# Designing a minibinder against a DUF1330 protein

The target is a DUF1330 domain-containing protein from Pseudomonadota. Its site combines a helical stretch with neighbouring strands and loops, presenting hydrophobic side chains among polar and acidic ones.

Target sequence: MAGRAQGYLISNFTVTDPELMTQYSQLAGPLAESYGGEVVVAVSDLATVEGQAQSTLIVIRFPSLAKAEAFYQDPAYAPVRDLRVKATTGGFLALVPSLPIIP

The starting binder, 92 residues long: SSSYVILKDAKLKILNVDLEIKDGKVFVKKKDGTEKELSSFQTKGLVVTIASTIKTNGELDGVKLKQESPNKLIFKKDDKVLVFENGKWVKN

In silico complex, binder last:
Amino acid sequence: MAGRAQGYLISNFTVTDPELMTQYSQLAGPLAESYGGEVVVAVSDLATVEGQAQSTLIVIRFPSLAKAEAFYQDPAYAPVRDLRVKATTGGFLALVPSLPIIP
Amino acid sequence: SSSYVILKDAKLKILNVDLEIKDGKVFVKKKDGTEKELSSFQTKGLVVTIASTIKTNGELDGVKLKQESPNKLIFKKDDKVLVFENGKWVKN
């Protein structure tokens, strides 16, 4: 278990439809968790010090980048993703690995 | 000294969702009368959505928000106070 790089889903957005966003969160949760996803950052008032960003930042940690990619690419996620897209504006979503452990 | 009651159990409706907080766990009451415990993921998603809505609109369903610290949110409705800290509902 030790020494493996983790995967991260980093999502920045502003909620425009709270009821749809709630539906998204309820459906996305079990699916993300089935890939080992754990929310490690969840803020609604992101303090953007430089540049431009939306007010909400979510970071989900997965056991690996492959797990994060498998979650995002799961066909069951597609309709759930559509809810998030409709419920939000702006920002980005990125999948990234943690830094490697270098001896 | 009793103006803040941190409820072990609380019931509220917010974003058209019937919520119950029992023993630090969050449940959603479905239309068929059954309850489903929310996971940590679902709870954090709901809390962020509620917080962003209150910040945009000033309040949501009578709930007001105070950001006590970067990792601590205080939700107040009437005389009820709910604290969300480090990703969990906590007793104060």

All structures and binding effects described here come from computation, not measurement.

The binder starts with its first helix against the site. From that helix, F41 lies between the target's helical stretch and its strands, V48 rests on the strands, and T49 and T53 meet target P18. Binder Q42, K44 and K55 make polar contacts, and loop residues L15, N16 and S39 flank the helix. Each round applies one or more swaps to the template, meaning the best design so far.

## The approach to the binder helix and its flank

What happens to binding if L38F is introduced? It is predicted to decrease. Binder L38 sits in a loop and only grazes target Q26. With the larger phenylalanine, the binder has no reliably modelled position on the target, and so faint an original contact does not explain why. The starting design remains the template.

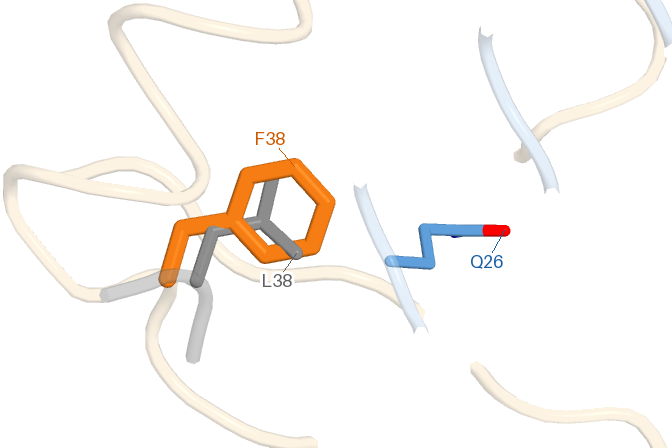
L38F near target Q26, with the old side chain in gray, the new one in orange and the target's residues in blue. Here and below, any dashes link polar atoms that lie close in one sampled model; the description keeps to bonds found in a majority of the models.

Is the S39N variant a weaker or stronger partner for the target? Weaker, the prediction suggests. Binder S39, in the loop just before the helix, hydrogen-bonds to target E33. Asparagine can also donate a hydrogen bond, but its longer reach may not suit this spacing. The variant's placement is too uncertain to check, and serine stays.

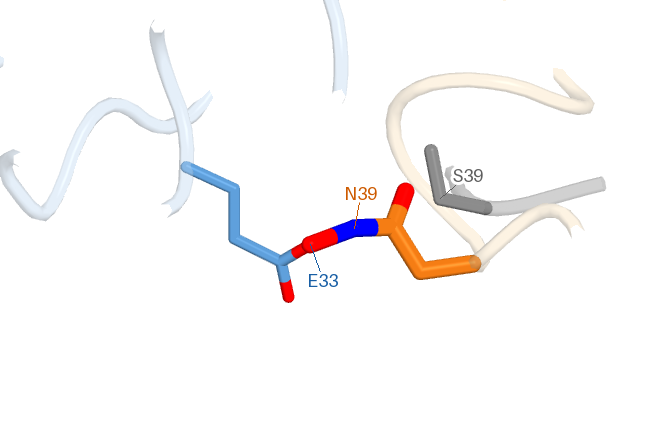
S39N beside target E33.

If L46N were the only difference from the template, would binding remain the same? No, it would be expected to decrease. Binder L46 lies in the helix and just brushes target T22. No dependable complex emerges for the variant. Asparagine is more polar than leucine and a poorer helix former, so the cost may lie partly in the binder's own structure.

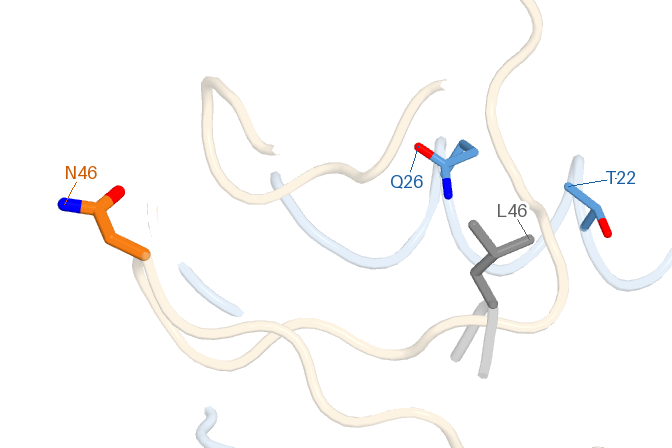
L46N laid onto the template's pose, with target T22 and Q26.

Is the S39W variant worth pursuing for binding? No, it is predicted to bind worse. Tryptophan puts a bulky ring system in place of the hydroxyl that bonds to target E33, and the binding arrangement becomes unclear. Together with S39N, this suggests that the position suits a small hydrogen-bond donor.

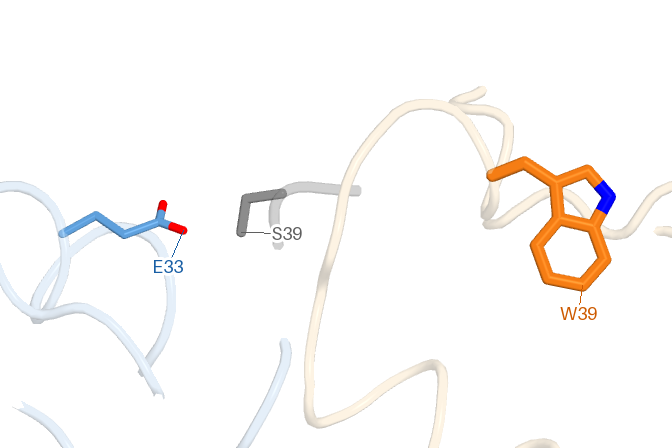
S39W laid onto the template's pose, with target E33.

## Along the target helix and across to the strands

What does introducing N16I/L38T/T49N do to binding? Computed binding decreases. In the template, loop residue N16 rests against target E19, L38 skims target Q26, and helix residue T49 meets target P18 and M21. Asparagine at 49 lacks the methyl group that may suit those nonpolar neighbours, while isoleucine at 16 puts hydrocarbon near a charge. With no trustworthy pose and three simultaneous swaps, none can be singled out.

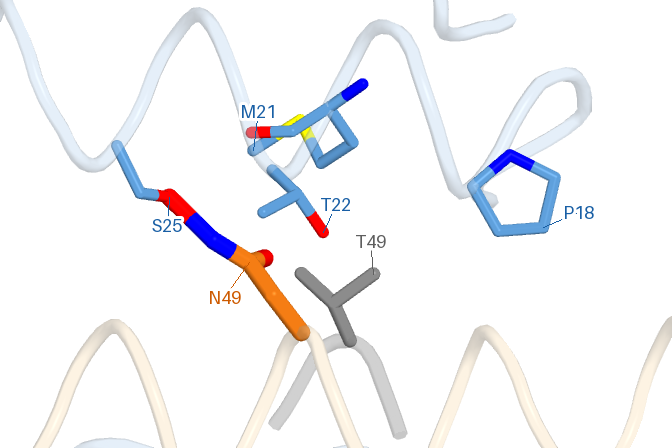
T49N among target P18, M21, T22 and S25.

Does Q42N/G45T/S52Y make a weaker or stronger partner? Weaker, as modelled. All three positions lie in the binder helix. Q42 lies against target Q26 and hydrogen-bonds to its backbone, G45 scarcely reaches target S25, and S52 lightly touches target V15, S44 and T56. The shorter asparagine might miss the backbone bond, or tyrosine might crowd its neighbours, but the variant cannot be placed well enough to tell.

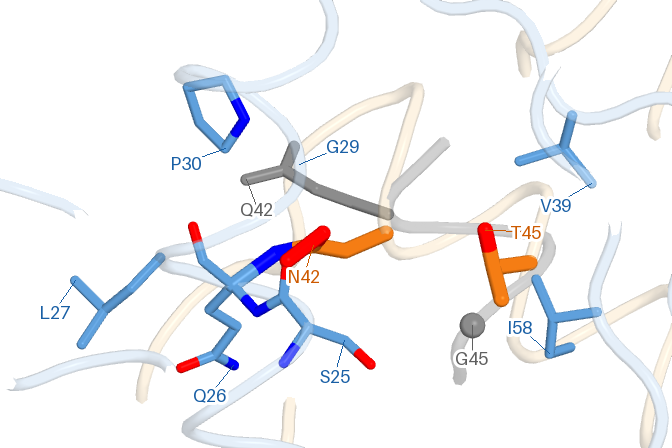
Q42N and G45T with target S25, Q26, L27, G29, P30, V39 and I58.

Would binding stay the same with N16Y alone? No, it is predicted to fall. Binder N16 offers a compact polar group to target E19. A large aromatic ring may be a poorer match for that acidic neighbour or for the loop's shape, though the tyrosine's contacts remain unresolved.

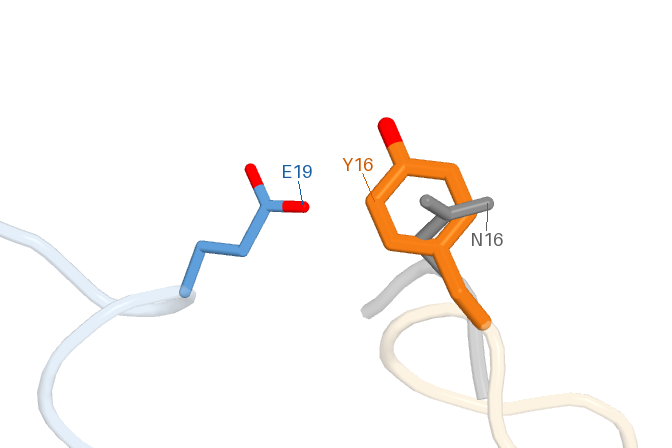
N16Y beside target E19.

Is V48A worth pursuing? No, its computed binding is worse. Binder V48 points from the helix at target A42 and I58, a hydrophobic patch on the strands. Alanine removes both branches of the side chain and probably leaves that patch poorly covered. The variant finds no convincing fit on the target.

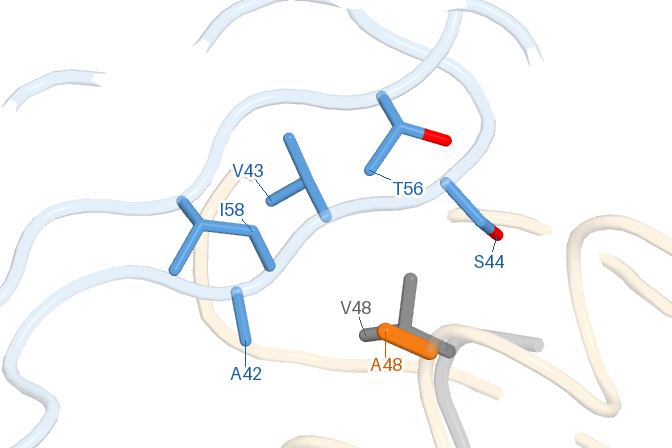
V48A facing target A42, V43, S44, T56 and I58.

What happens to binding with L15D/L38Q/Q42Y? It is expected to drop. Binder L15 leans from its loop onto target P18, a nonpolar ring that offers little to a charged aspartate. Q42Y removes the amide that bonds to the backbone of target Q26, and L38Q alters a marginal contact with the same residue. Any of these could matter, and the modelled complex is too doubtful to separate them.

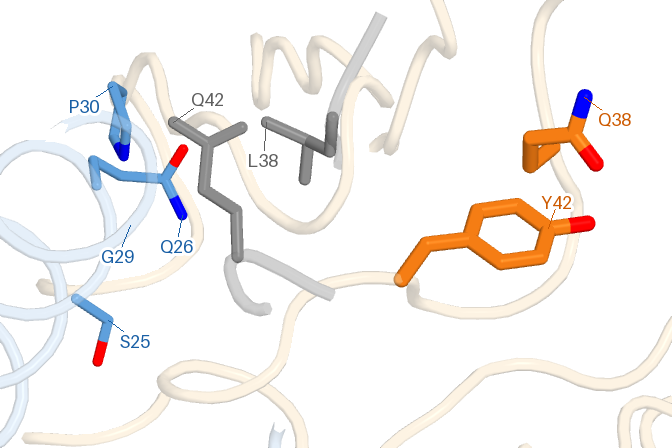
Q42Y and L38Q laid onto the template's pose, with target S25, Q26, G29 and P30.

## The groove between target helix and strands

Is F41K/Q42N/S52A a weaker or stronger partner? Weaker, by prediction. Binder F41 nestles among target A28, G29, A32 and E33 on the helical side and V39 and I60 on the strand side. Lysine would bring a charge into this largely nonpolar groove, a plausible penalty. However, the round also shortens binder Q42 and removes the hydroxyl of S52, and it yields no reliable pose, so the cause stays open.

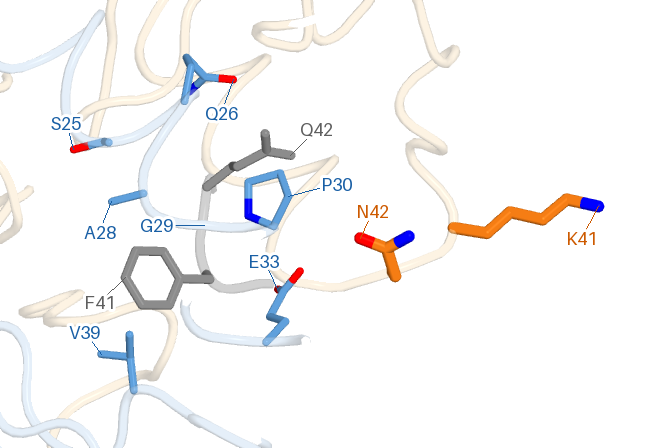
F41K and Q42N laid onto the template's pose, with target residues including Q26, G29, E33 and V39.

If F41Y were the only change, would binding hold steady? No, it would be expected to decrease. Tyrosine keeps the ring and adds only a hydroxyl, yet the binder's placement becomes uncertain. The groove around target V39 and I60 may lack either room or a hydrogen-bond partner for that polar group. The template is still the starting design.

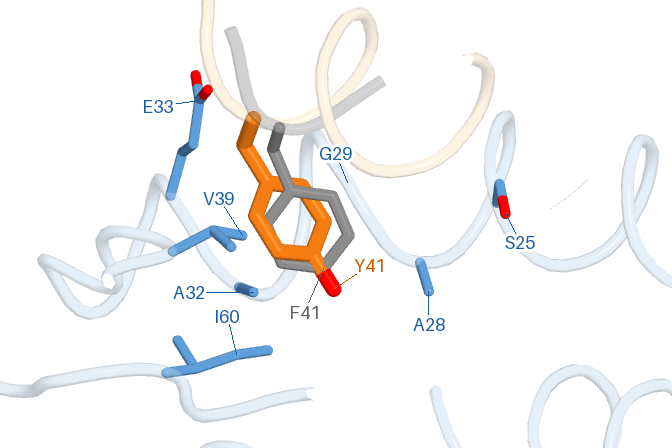
F41Y among target S25, A28, G29, A32, E33, V39 and I60.

Is the G45L variant worth pursuing for binding? Yes, it is predicted to bind far better. Glycine has no side chain and hardly meets target S25, whereas leucine presses against S25 and reaches target I58 on the strands. Neighbouring binder L46 also settles onto target T22. Leucine probably fills a gap between the two sides of the site, and it may steady the binder helix as well. This variant becomes the template.

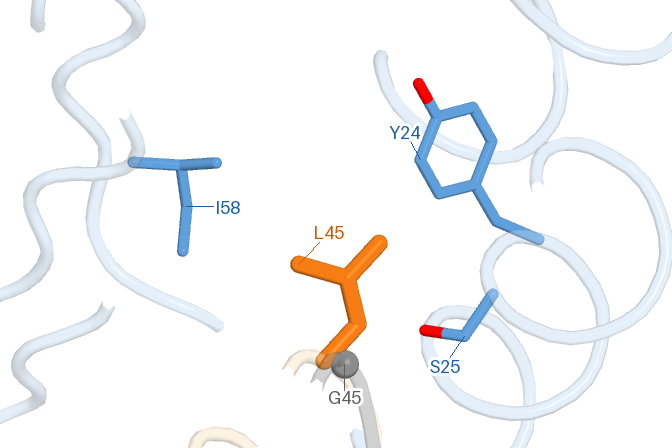
G45L with target Y24, S25 and I58.

What happens when F41M/L45K/T53V is introduced? Predicted binding decreases sharply. Methionine replaces the rigid ring in the groove with a flexible chain, lysine brings a charge to the position facing target I58, and valine removes a hydroxyl next to target P18. No clear binding arrangement survives. Disturbing the hydrophobic contacts at 41 and 45 is a reasonable explanation, although the round isolates neither swap.

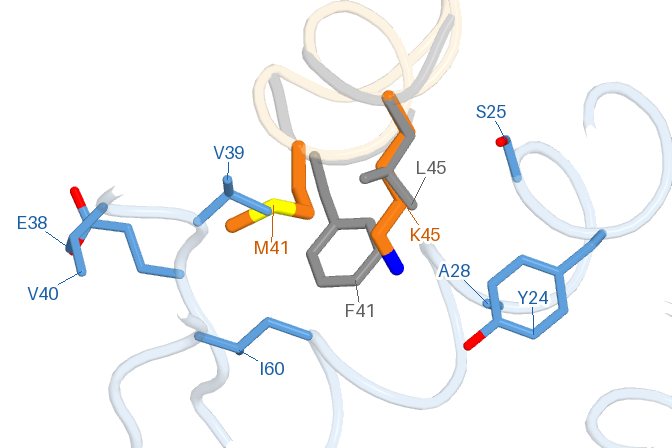
F41M and L45K laid onto the template's pose, with target residues including S25, A28, V39 and I60.

Is the Q42L variant a weaker or stronger partner? Weaker, the computation indicates. Leucine lies against target S25 and Q26 but cannot make glutamine's hydrogen bond to the Q26 backbone. Binder F41 gains contact with target E38, and binder L45 with target V39, yet the extra packing apparently does not repay the lost bond. Glutamine stays.

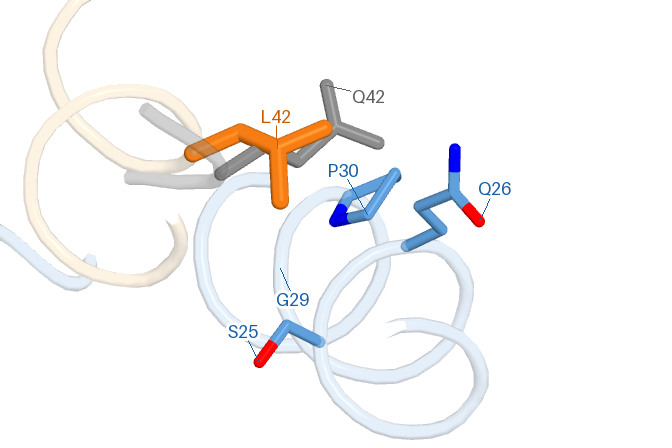
Q42L with target S25, Q26, G29 and P30.

## The binder's body and the far end of its helix

If L7S were the only difference from the template, would binding remain the same? No, it is predicted to increase. Binder position 7 is in a loop, and neither leucine nor serine makes lasting contact with the target there. The contacts do not explain the gain, which may be an indirect effect on the binder's fold. L7S joins G45L in the template.

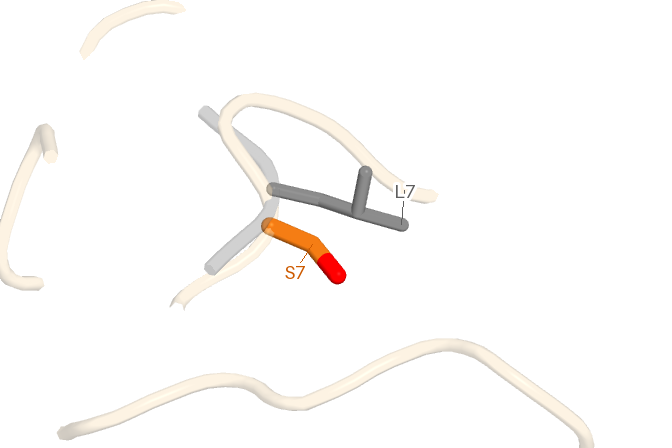
L7S, with no target residue close enough to be drawn.

Is S52A worth pursuing on its own? No, its modelled binding is far worse. Binder S52 lightly touches target V15, S44 and T56, and alanine keeps the slight contacts with S44 and T56 but not V15. The hydroxyl may suit these partly polar surroundings, but so small a change in contacts hardly accounts for so large a loss. The template keeps serine in this round.

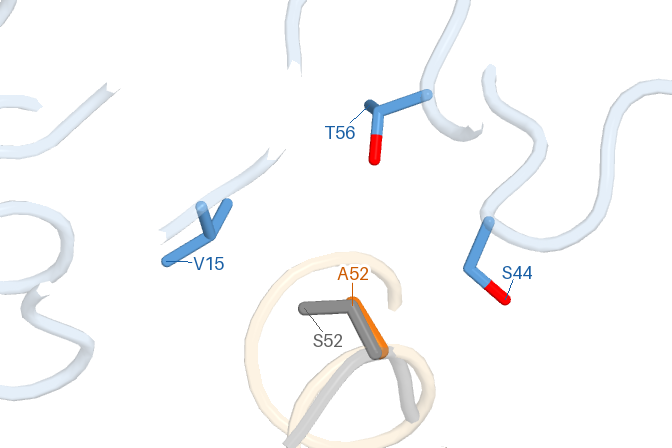
S52A near target V15, S44 and T56.

What does V17L/S52A/W89F do to binding? Computed binding increases. On the binder's second strand, V17 only brushes target T22 and Q26, while the longer leucine sits firmly against T22. Binder L15 gains contact with T22 too. A52 again grazes target S44 and T56, and binder loop position 89 has no consistent target contact before or after.

Closer packing around target T22 is a plausible source of the gain, but neither V17L nor W89F is tested alone. Since S52A by itself is strongly unfavorable in the predictions, its companions may outweigh it or change its effect. All three swaps enter the template.

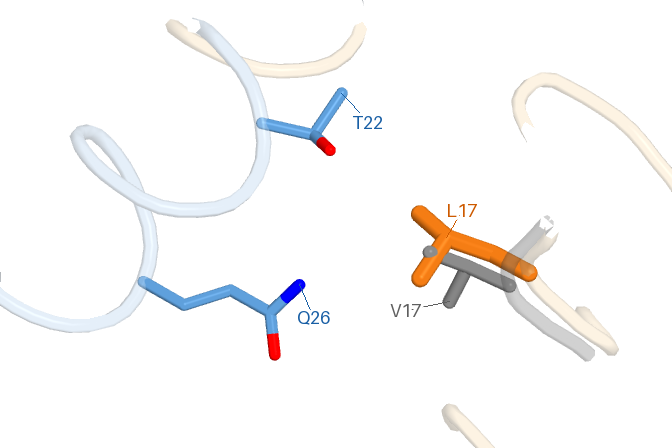
V17L beside target T22 and Q26.

Is V48Y/A51S/K55H a weaker or stronger partner? Much weaker, according to the prediction. In the template's helix, V48 fits against target A42, V43, S44 and I58, while tyrosine retains only A42. Binder K55 hydrogen-bonds to target S44 and forms a salt bridge with target D45. Histidine touches both but makes neither bond.

New hydrogen bonds do appear, from binder S51, N16 and T49 to target S44, E19 and S25, respectively. Meanwhile, binder Q42 and K44 lose their bonds to the backbone of target Q26 and V39, and binder L45 leaves target I58. This pattern suggests that the helix shifts, perhaps to accommodate tyrosine, though the swaps cannot be judged separately. The template is unchanged.

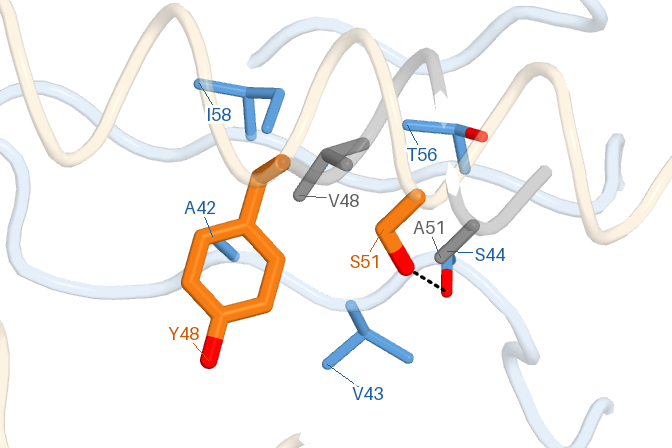
V48Y and A51S with target A42, V43, S44, T56 and I58.

## The interface as a whole

The best design carries L7S/V17L/G45L/S52A/W89F. It is predicted to bind far better than the start, and its interface is modelled with confidence.

Its sequence: SSSYVISKDAKLKILNLDLEIKDGKVFVKKKDGTEKELSSFQTKLLVVTIAATIKTNGELDGVKLKQESPNKLIFKKDDKVLVFENGKFVKN

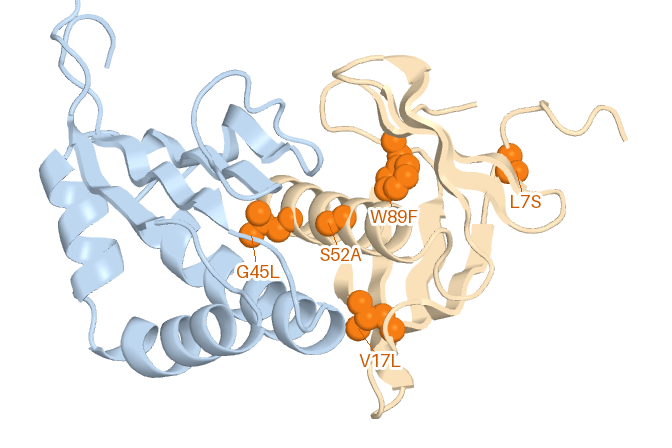
The whole final complex, with the target in pale blue, the binder in pale orange and side chains that differ from the start as orange spheres.

The predictions favor a binder helix with a hydrophobic face fitted between the target's helix and strands. That means phenylalanine at 41 against target V39 and I60, leucine at 45 spanning target S25 and I58, and valine at 48 on target A42 and I58. Alongside it, binder L15, L17 and L46 gather around target T22, while T49 and T53 cover target P18.

Around this core, the predictions favor well-placed polar groups: a small donor at binder 39 for target E33, and glutamine at 42 for the backbone of target Q26. The best design also keeps K44 for the backbone of target V39 and K55 for target S44 and D45, although neither lysine is tested alone.

They disfavor a hydroxyl on the ring at 41, larger side chains at 39, alanine at 48, leucine at 42, asparagine at 46, and the aromatic swaps at 16 and 38. Charges at 41 or 45 and a bulky ring at 48 also look best avoided, though that evidence comes only from combined swaps. On this target, added contacts are not predicted to help when they come at the expense of the hydrogen bonds to its backbone.